User: The target is an AI2M/AI1M-like HNH endonuclease domain-containing protein from Bacillota, and the binder is an antibody Fv.

Target: MIHKQKFYLKKPTLGLRLKNNKCEWCGKETNNLKVYQVKKLKDLIDEYAWHVFMKSINRKTLVVCNECFEKINNSNEE

Starting Fv: VH: EVQLVESGGGLVQPGGSLRLSCAASGFTFDEAGMHWVRQSPGKGLEWVARIRPRSGNTRYADSVKGRFTISADTSKNTAYLQMNSLRAEDTAIYYCSRTSFFGPEHIDYWGQGTLVTVSS VL: DIQMTQSPILLSASVGDRVTITCRASQDILSFLAWYQQRTNGSPRLLIYSADVLQSGVPSRFSGSRSGTDFTLTISSLQPEDIADYYCQQYYSDPYTFGAGTKVEIK

Backbone model:
């Protein structure tokens, strides 16, 4: 049994990203953050800028402020 | 340094055609949105078209839809605007501009502009 | 289409004055608004994006604010090089639309 892995890599978990109080899309500081999530990065078409960005950071989640979340959801419903 | 250099403007008769070019440098071309925006005394600044060079997805203002075609050649880092069936109201300075896919989609750089005059 | 109504059309002020330009959107655009400066014979230059974020390299005397659908560009102390036309632009939805502009001149 291999015990302990106290040192974490520099890449934060989703929980740590939510506590960072910063929108990953627009950079605004806020404690009102939401998570936008997609199923598979490779299935995304490059119709939307935030999909291109998520591919560039190789993450299926994007932690965003209310305004960015609202814009993303309004665009996806069309 | 980001540079956008437009060319191809000139004098053309109504009903004629003209092709504008925008040579881009200083950034990764297929990670940006490329736009044409025009400026005239009568209508001020007016967005014309956008292309996302990586996917080829395009959008057009209603006033030019069906007459203008935006395109991009990623191997040349160049965007184009093919303008057909030109009208007097298309007379304007045409600016090439870009948006970044990294962060908010505001226009952050503009070229120097190229003048298109549509007149008999 | 979202209309952007800009005022005043012409603004005359003295060097050192605090000047304010306003822009109203015809519908909610959240904070997806930019301000541009265009000097005579020049191209537009980005000053402010996201309603209140100063673009890199733009002097700190420029600032932006939002109250609902009303947006304000402020120059805290007008300088001779600030003689220009100023435009707001929404980028919330297609088509992107611009205000008609405000000409700023020095008395």
């Amino acid at each position: 049994m291999i015990h302990k892995q106290k040192f974490y890599l520099k890449k934060p978990t989703l929980g740590l990203r939510l506590k960072n109080n910063k929108c990953e899309w627009c950079g605004k500081e806020t404690n009102n953050l939401k998570v936008y999530q997609v199923k598979k990065l490779k299935d995304l078409i490059d119709e939307y800028a935030w999909h291109v960005f998520m591919k560039s950071i190789n993450r299926k989640t994007l932690v965003v402020c209310n305004e960015c979340f609202e814009k993303i959801n309004n665009s996806n419903e069309e | 340094e980001v540079q956008l250099v437009e060319s191809g403007g000139g004098l053309v008769q109504p009903g004629g055609s003209l092709r504008l070019s925008c040579a881009a440098s200083g950034f990764t071309f297929d990670e940006a949105g490329m736009h044409w925006v025009r400026q005239s005394p009568g209508k001020g600044l007016e967005w014309v078209a956008r292309i996302r060079p990586r996917s080829g997805n395009t959008r057009y203002a209603d006033s030019v839809k069906g007459r203008f075609t935006i395109s991009a050649d990623t191997s040349k880092n160049t965007a184009y605007l093919q303008m057909n069936s030109l009208r007097a109201e298309d007379t304007a300075i045409y600016y090439c501009s870009r948006t970044s896919f990294f962060g908010p989609e505001h226009i952050d750089y503009w070229g120097q502009g190229t003048l298109v005059t549509v007149s008999s | 289409d979202i209309q952007m109504t800009q005022s005043p059309i012409l603004l005359s002020a003295s060097v050192g004055d605090r000047v304010t330009i306003t822009c109203r959107a015809s519908q909610d655009i959240l904070s997806f608004l930019a301000w541009y400066q265009q000097r005579t014979n020049g191209s537009p230059r980005l000053l402010i994006y996201s309603a209140d974020v100063l673009q890199s390299g733009v002097p700190s005397r420029f600032s932006g604010s939002r109250s609902g659908t009303d947006f304000t560009l402020t120059i805290s102390s007008l300088q001779p090089e600030d003689i220009a036309d100023y435009y707001c632009q929404q980028y919330y939805s297609d088509p992107y639309t611009f205000g008609a502009g405000t000409k700023v001149e020095i008395k």

Where is the site?

Advisor: It spans loop residues W25, C26 and I45 to Y48, plus helical residues within A49 to S56 and E67 to S75. Target residues have no prefix, while H: and L: mark the heavy and light chains, each numbered sequentially. All structures and binding outcomes here are computed, not measured.

User: What do H:S55K, H:F102M, L:L30N and L:S31G do?

Advisor: They are predicted to destabilize the complex severely. Originally, H:S55 touches D46, H:F102 lies against F53 and S56, L:L30 meets E67 and E70, and L:S31 hydrogen-bonds to E67. The variant cannot be placed reliably, so the cause is unclear.

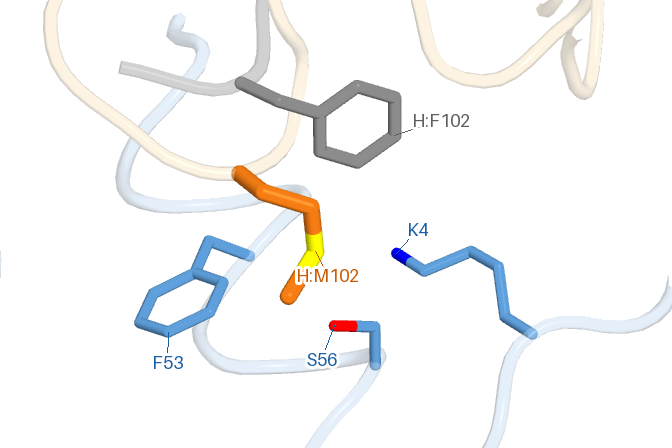
H:F102M near F53 and S56, with the old side chain gray, the new one orange and target residues blue. Each close-up shows one of several predicted models, with close polar atoms joined by dashes; some don't hold up in repeat predictions, and the text doesn't count them.

User: And H:R54Y, H:F101Y, L:S31P and L:S50D?

Advisor: This variant is expected to be a far weaker binder. Its pose is uncertain, but tyrosine cannot keep H:R54's salt bridge to D46, and proline cannot donate L:S31's hydrogen bonds to E67.

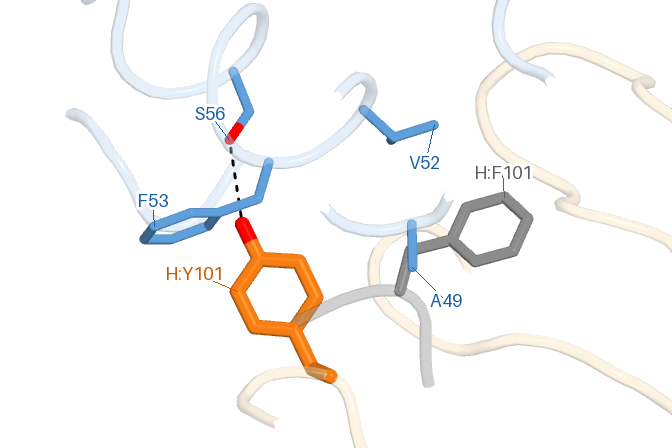
H:F101Y near A49, V52, F53 and S56.

User: What about H:S55D alone?

Advisor: Predicted binding is about the same. Serine rests against D46, whereas aspartate only grazes D46 and V52. A new hydrogen bond from H:R52 to D46's backbone may compensate.

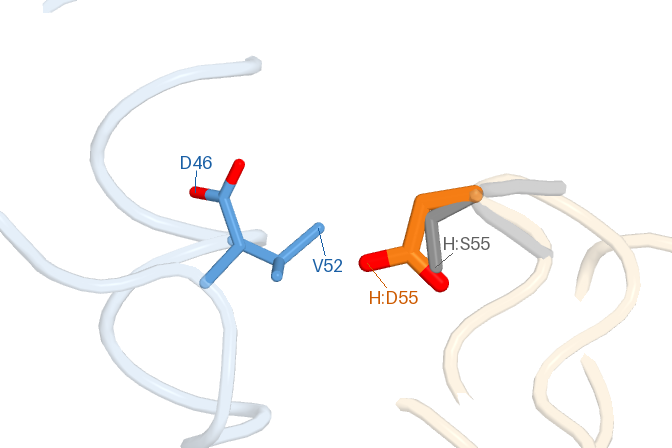
H:S55D beside D46 and V52, with the old binder laid onto the new pose.

User: And L:F32A?

Advisor: The substitution is predicted to destabilize the complex greatly. This CDR-L1 ring lies against E67 and K71, probably covering their side-chain carbons. No dependable pose emerges, but alanine is likely too short to replace it.

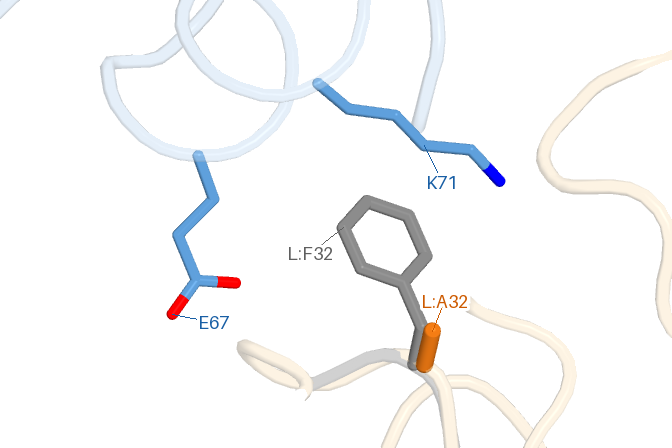
L:F32A beside E67 and K71, overlaid on the parent's pose.

User: How do H:R52E, L:S50F, L:D52E and L:Y91K fare?

Advisor: A weaker binder is expected. In the parent, H:R52 hydrogen-bonds to E47's backbone, L:Y91's backbone bonds to K71, and L:S50 and L:D52 skim K28. The new arrangement is unresolved, though like charges near E47 and K71 could repel.

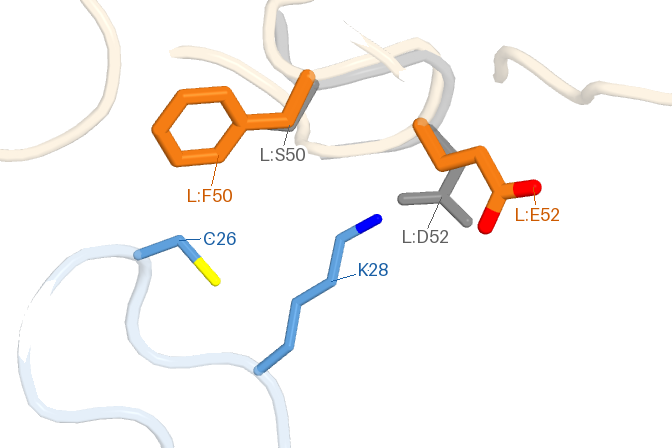
L:S50F and L:D52E near C26 and K28, overlaid on the parent's pose.

User: What about H:S55I, L:S31G, L:F32R and L:Y92W?

Advisor: Together they are predicted to destabilize the complex sharply. They remove the L:F32 ring and the hydroxyls of L:S31 and L:Y92, residues that hydrogen-bond to E67 and N74. Without a trustworthy pose, these are only possible causes.

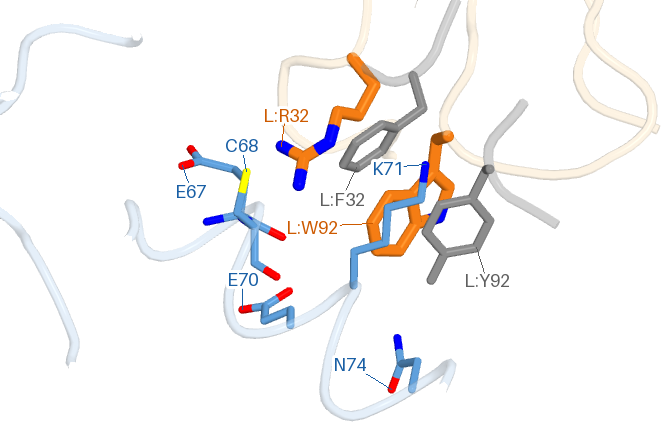
L:F32R and L:Y92W near E67, K71 and N74.

User: And H:R52Y?

Advisor: This variant is expected to be a stronger binder and becomes the parent. In CDR-H2, arginine contacts E47, whereas tyrosine spreads across D46, E47, Y48, A49 and V52 and hydrogen-bonds to A49's backbone. A broad ring with a polar tip seems to suit this junction of loop and helix.

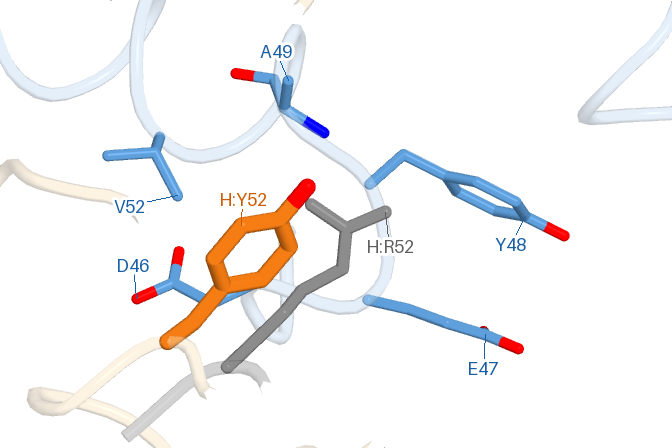
H:R52Y beside D46 to A49 and V52.

User: What does H:N57D do?

Advisor: It is predicted to destabilize the complex. The parent's asparagine hydrogen-bonds to the backbones of I45 and D46, while aspartate merely brushes E47. Losing the amide donor and adding negative charge beside an acidic loop probably both hurt.

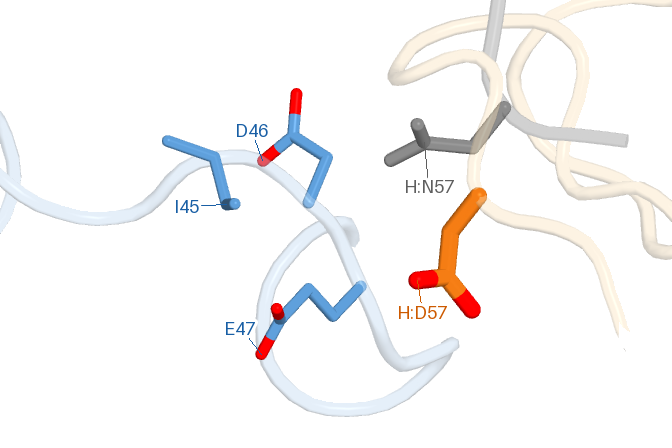
H:N57D beside I45, D46 and E47.

User: How about H:Y52L, H:R54F, H:P104D and L:L30V?

Advisor: The variant is expected to be a weaker binder. It gives up H:Y52's ring and H:R54's salt bridge, and puts a charge where H:P104 meets C26. Its pose is too uncertain to show which matters.

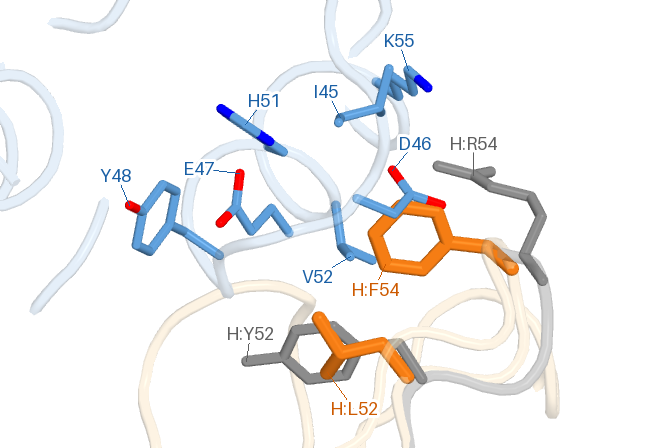
H:Y52L and H:R54F near D46, V52 and K55, overlaid on the parent's pose.

User: And L:L30G?

Advisor: Expected binding hardly changes, and the parent stays. Leucine leans on E67 and E70, while glycine scarcely reaches E67. That packing may be dispensable, or offset by new contacts of L:S31 with K28 and L:Y92 with K71.

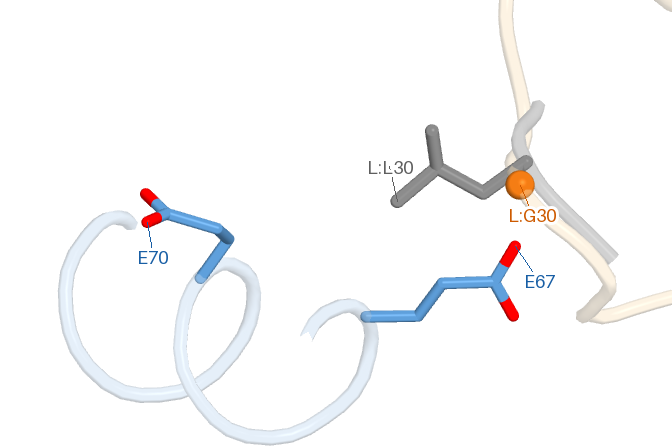
L:L30G beside E67 and E70.

User: What about H:R54L, H:F101L, H:H106Y and L:D94P?

Advisor: They are predicted to stabilize the complex, and all carry forward. H:R54 pairs with D46 but sits near the positive K55; leucine trades both for nonpolar contact with V52. H:L101 touches A49 and V52, where the parent's phenylalanine reaches only V52. The other two positions make no lasting contact. Better hydrophobic packing is plausible, but no substitution is isolated.

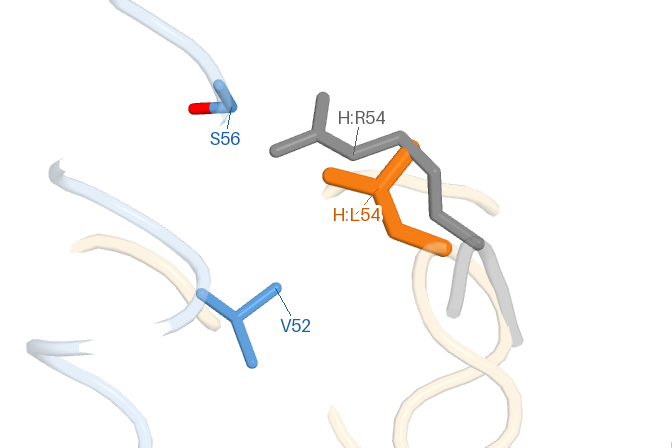
H:R54L near V52 and S56, with the old binder laid onto the new pose.

User: And H:G33S?

Advisor: A stronger binder is expected, making this the parent. Neither residue at this CDR-H1 position steadily touches the target, so contacts do not explain the gain.

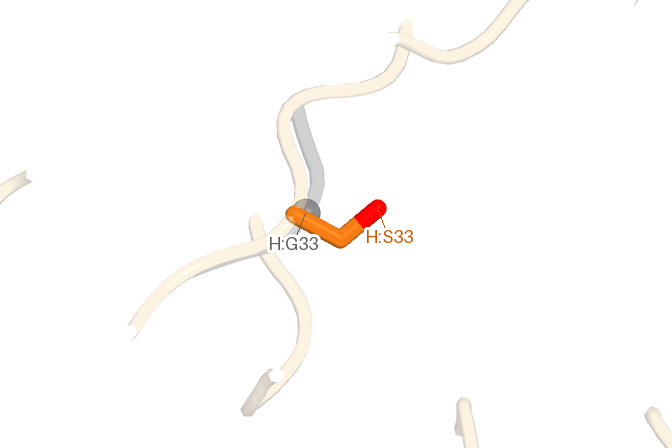
H:G33S, with no target residue close enough to draw.

User: What does H:P53V do?

Advisor: Predicted stability stays level, so proline remains. Neither residue engages the target, although H:E105 gains a salt bridge to K71.

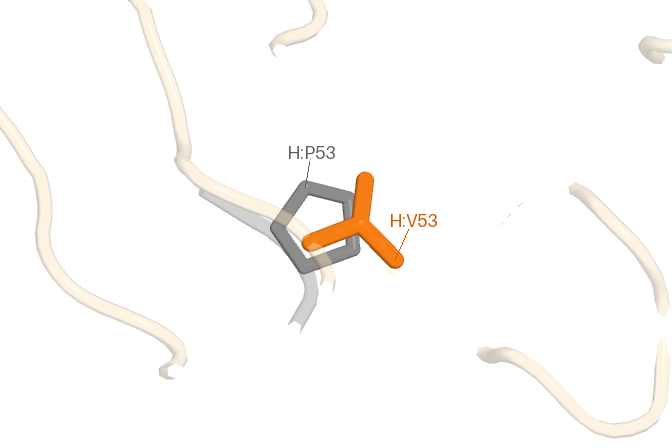
H:P53V, with no target residue in range.

User: How about H:S55R, H:L101Y, H:F102E and L:L30G?

Advisor: This variant is expected to be a much weaker binder. No reliable pose is available, but in CDR-H3 glutamate may be a poor partner for F53, and tyrosine may crowd A49 and V52.

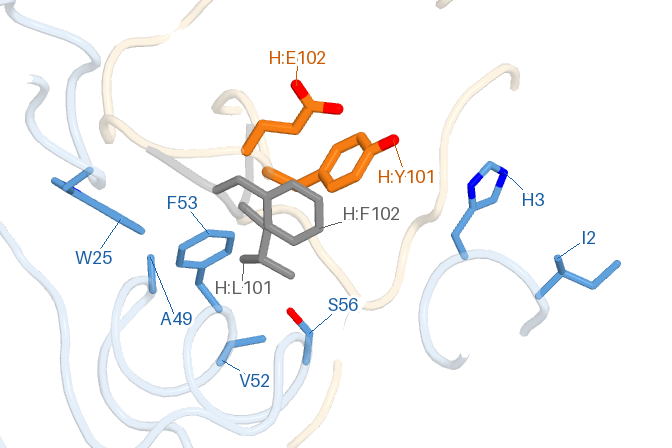
H:F102E and H:L101Y near W25, A49, V52 and F53.

User: And L:P95D?

Advisor: It leaves predicted binding essentially unchanged and is not kept. This CDR-L3 position has no steady contact either way. Elsewhere, H:E105 pairs with K71 while H:P104 loses W25.

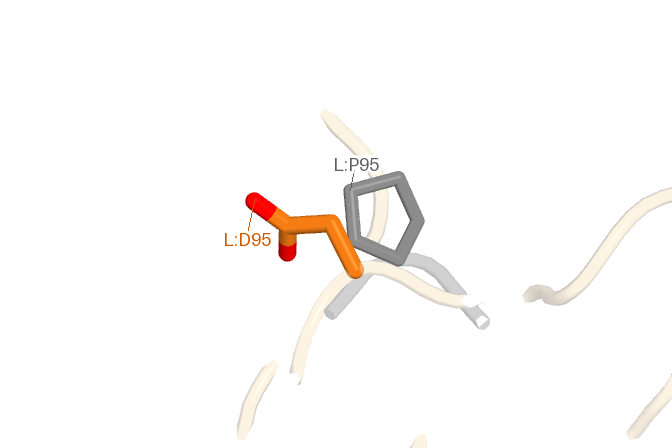
L:P95D, with no target residue nearby.

User: What about H:D30S, L:P94I, L:P95D and L:Y96F?

Advisor: The combination is predicted to stabilize the complex and is kept. L:I94 reaches Y48, which proline does not, while the other three make no persistent contact. Elsewhere, H:N57 bonds to I45's backbone, H:F102 meets S56 and H:E105 pairs with K71. Nonpolar packing against Y48 may help, but the contributions cannot be separated.

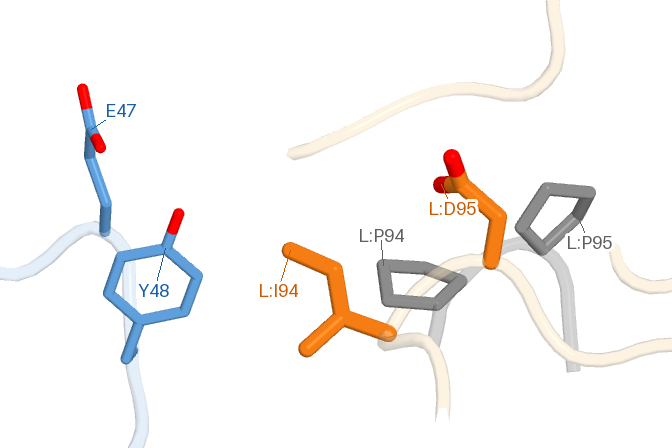
L:P94I and L:P95D near E47 and Y48.

User: Which design is best overall?

Advisor: That last variant, which is expected to be a far stronger binder than the start and has a confidently modelled interface.

Its sequence: VH: EVQLVESGGGLVQPGGSLRLSCAASGFTFSEASMHWVRQSPGKGLEWVARIYPLSGNTRYADSVKGRFTISADTSKNTAYLQMNSLRAEDTAIYYCSRTSLFGPEYIDYWGQGTLVTVSS VL: DIQMTQSPILLSASVGDRVTITCRASQDILSFLAWYQQRTNGSPRLLIYSADVLQSGVPSRFSGSRSGTDFTLTISSLQPEDIADYYCQQYYSIDFTFGAGTKVEIK

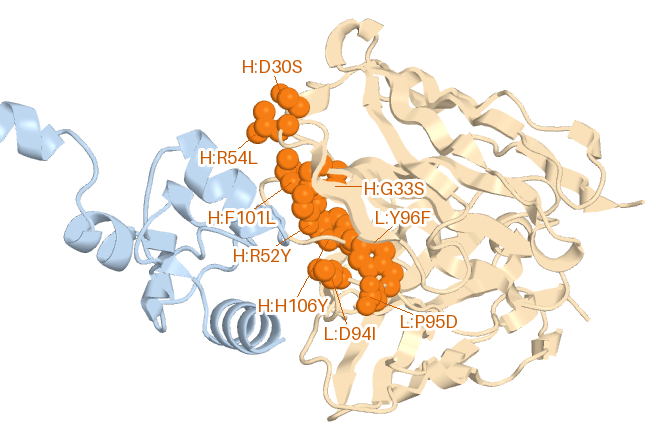
The whole final complex, with the target pale blue, the binder pale orange and side chains that differ from the start as orange spheres.

User: What does this target want from a binder?

Advisor: Along I45 to V52, the predictions favor a hydrogen-bonding aromatic at H:Y52 and a neutral amide at H:N57. Against E67 and K71, they favor the ring of L:F32. Single substitutions support all three, as well as H:S33, whose benefit is unexplained.

Grouped substitutions suggest nonpolar side chains at H:L54 and H:L101 against V52, H:F102 against F53, and L:I94 against Y48. Polar contacts complete the modelled interface: L:S31 and L:R66 with E67, H:E105 and L:Y91's backbone with K71, and L:Y92 with N74.

The predictions argue against shrinking L:F32 to alanine or making H:N57 acidic and, less directly, against replacing L:S31 or H:F102 or putting tyrosine at H:101.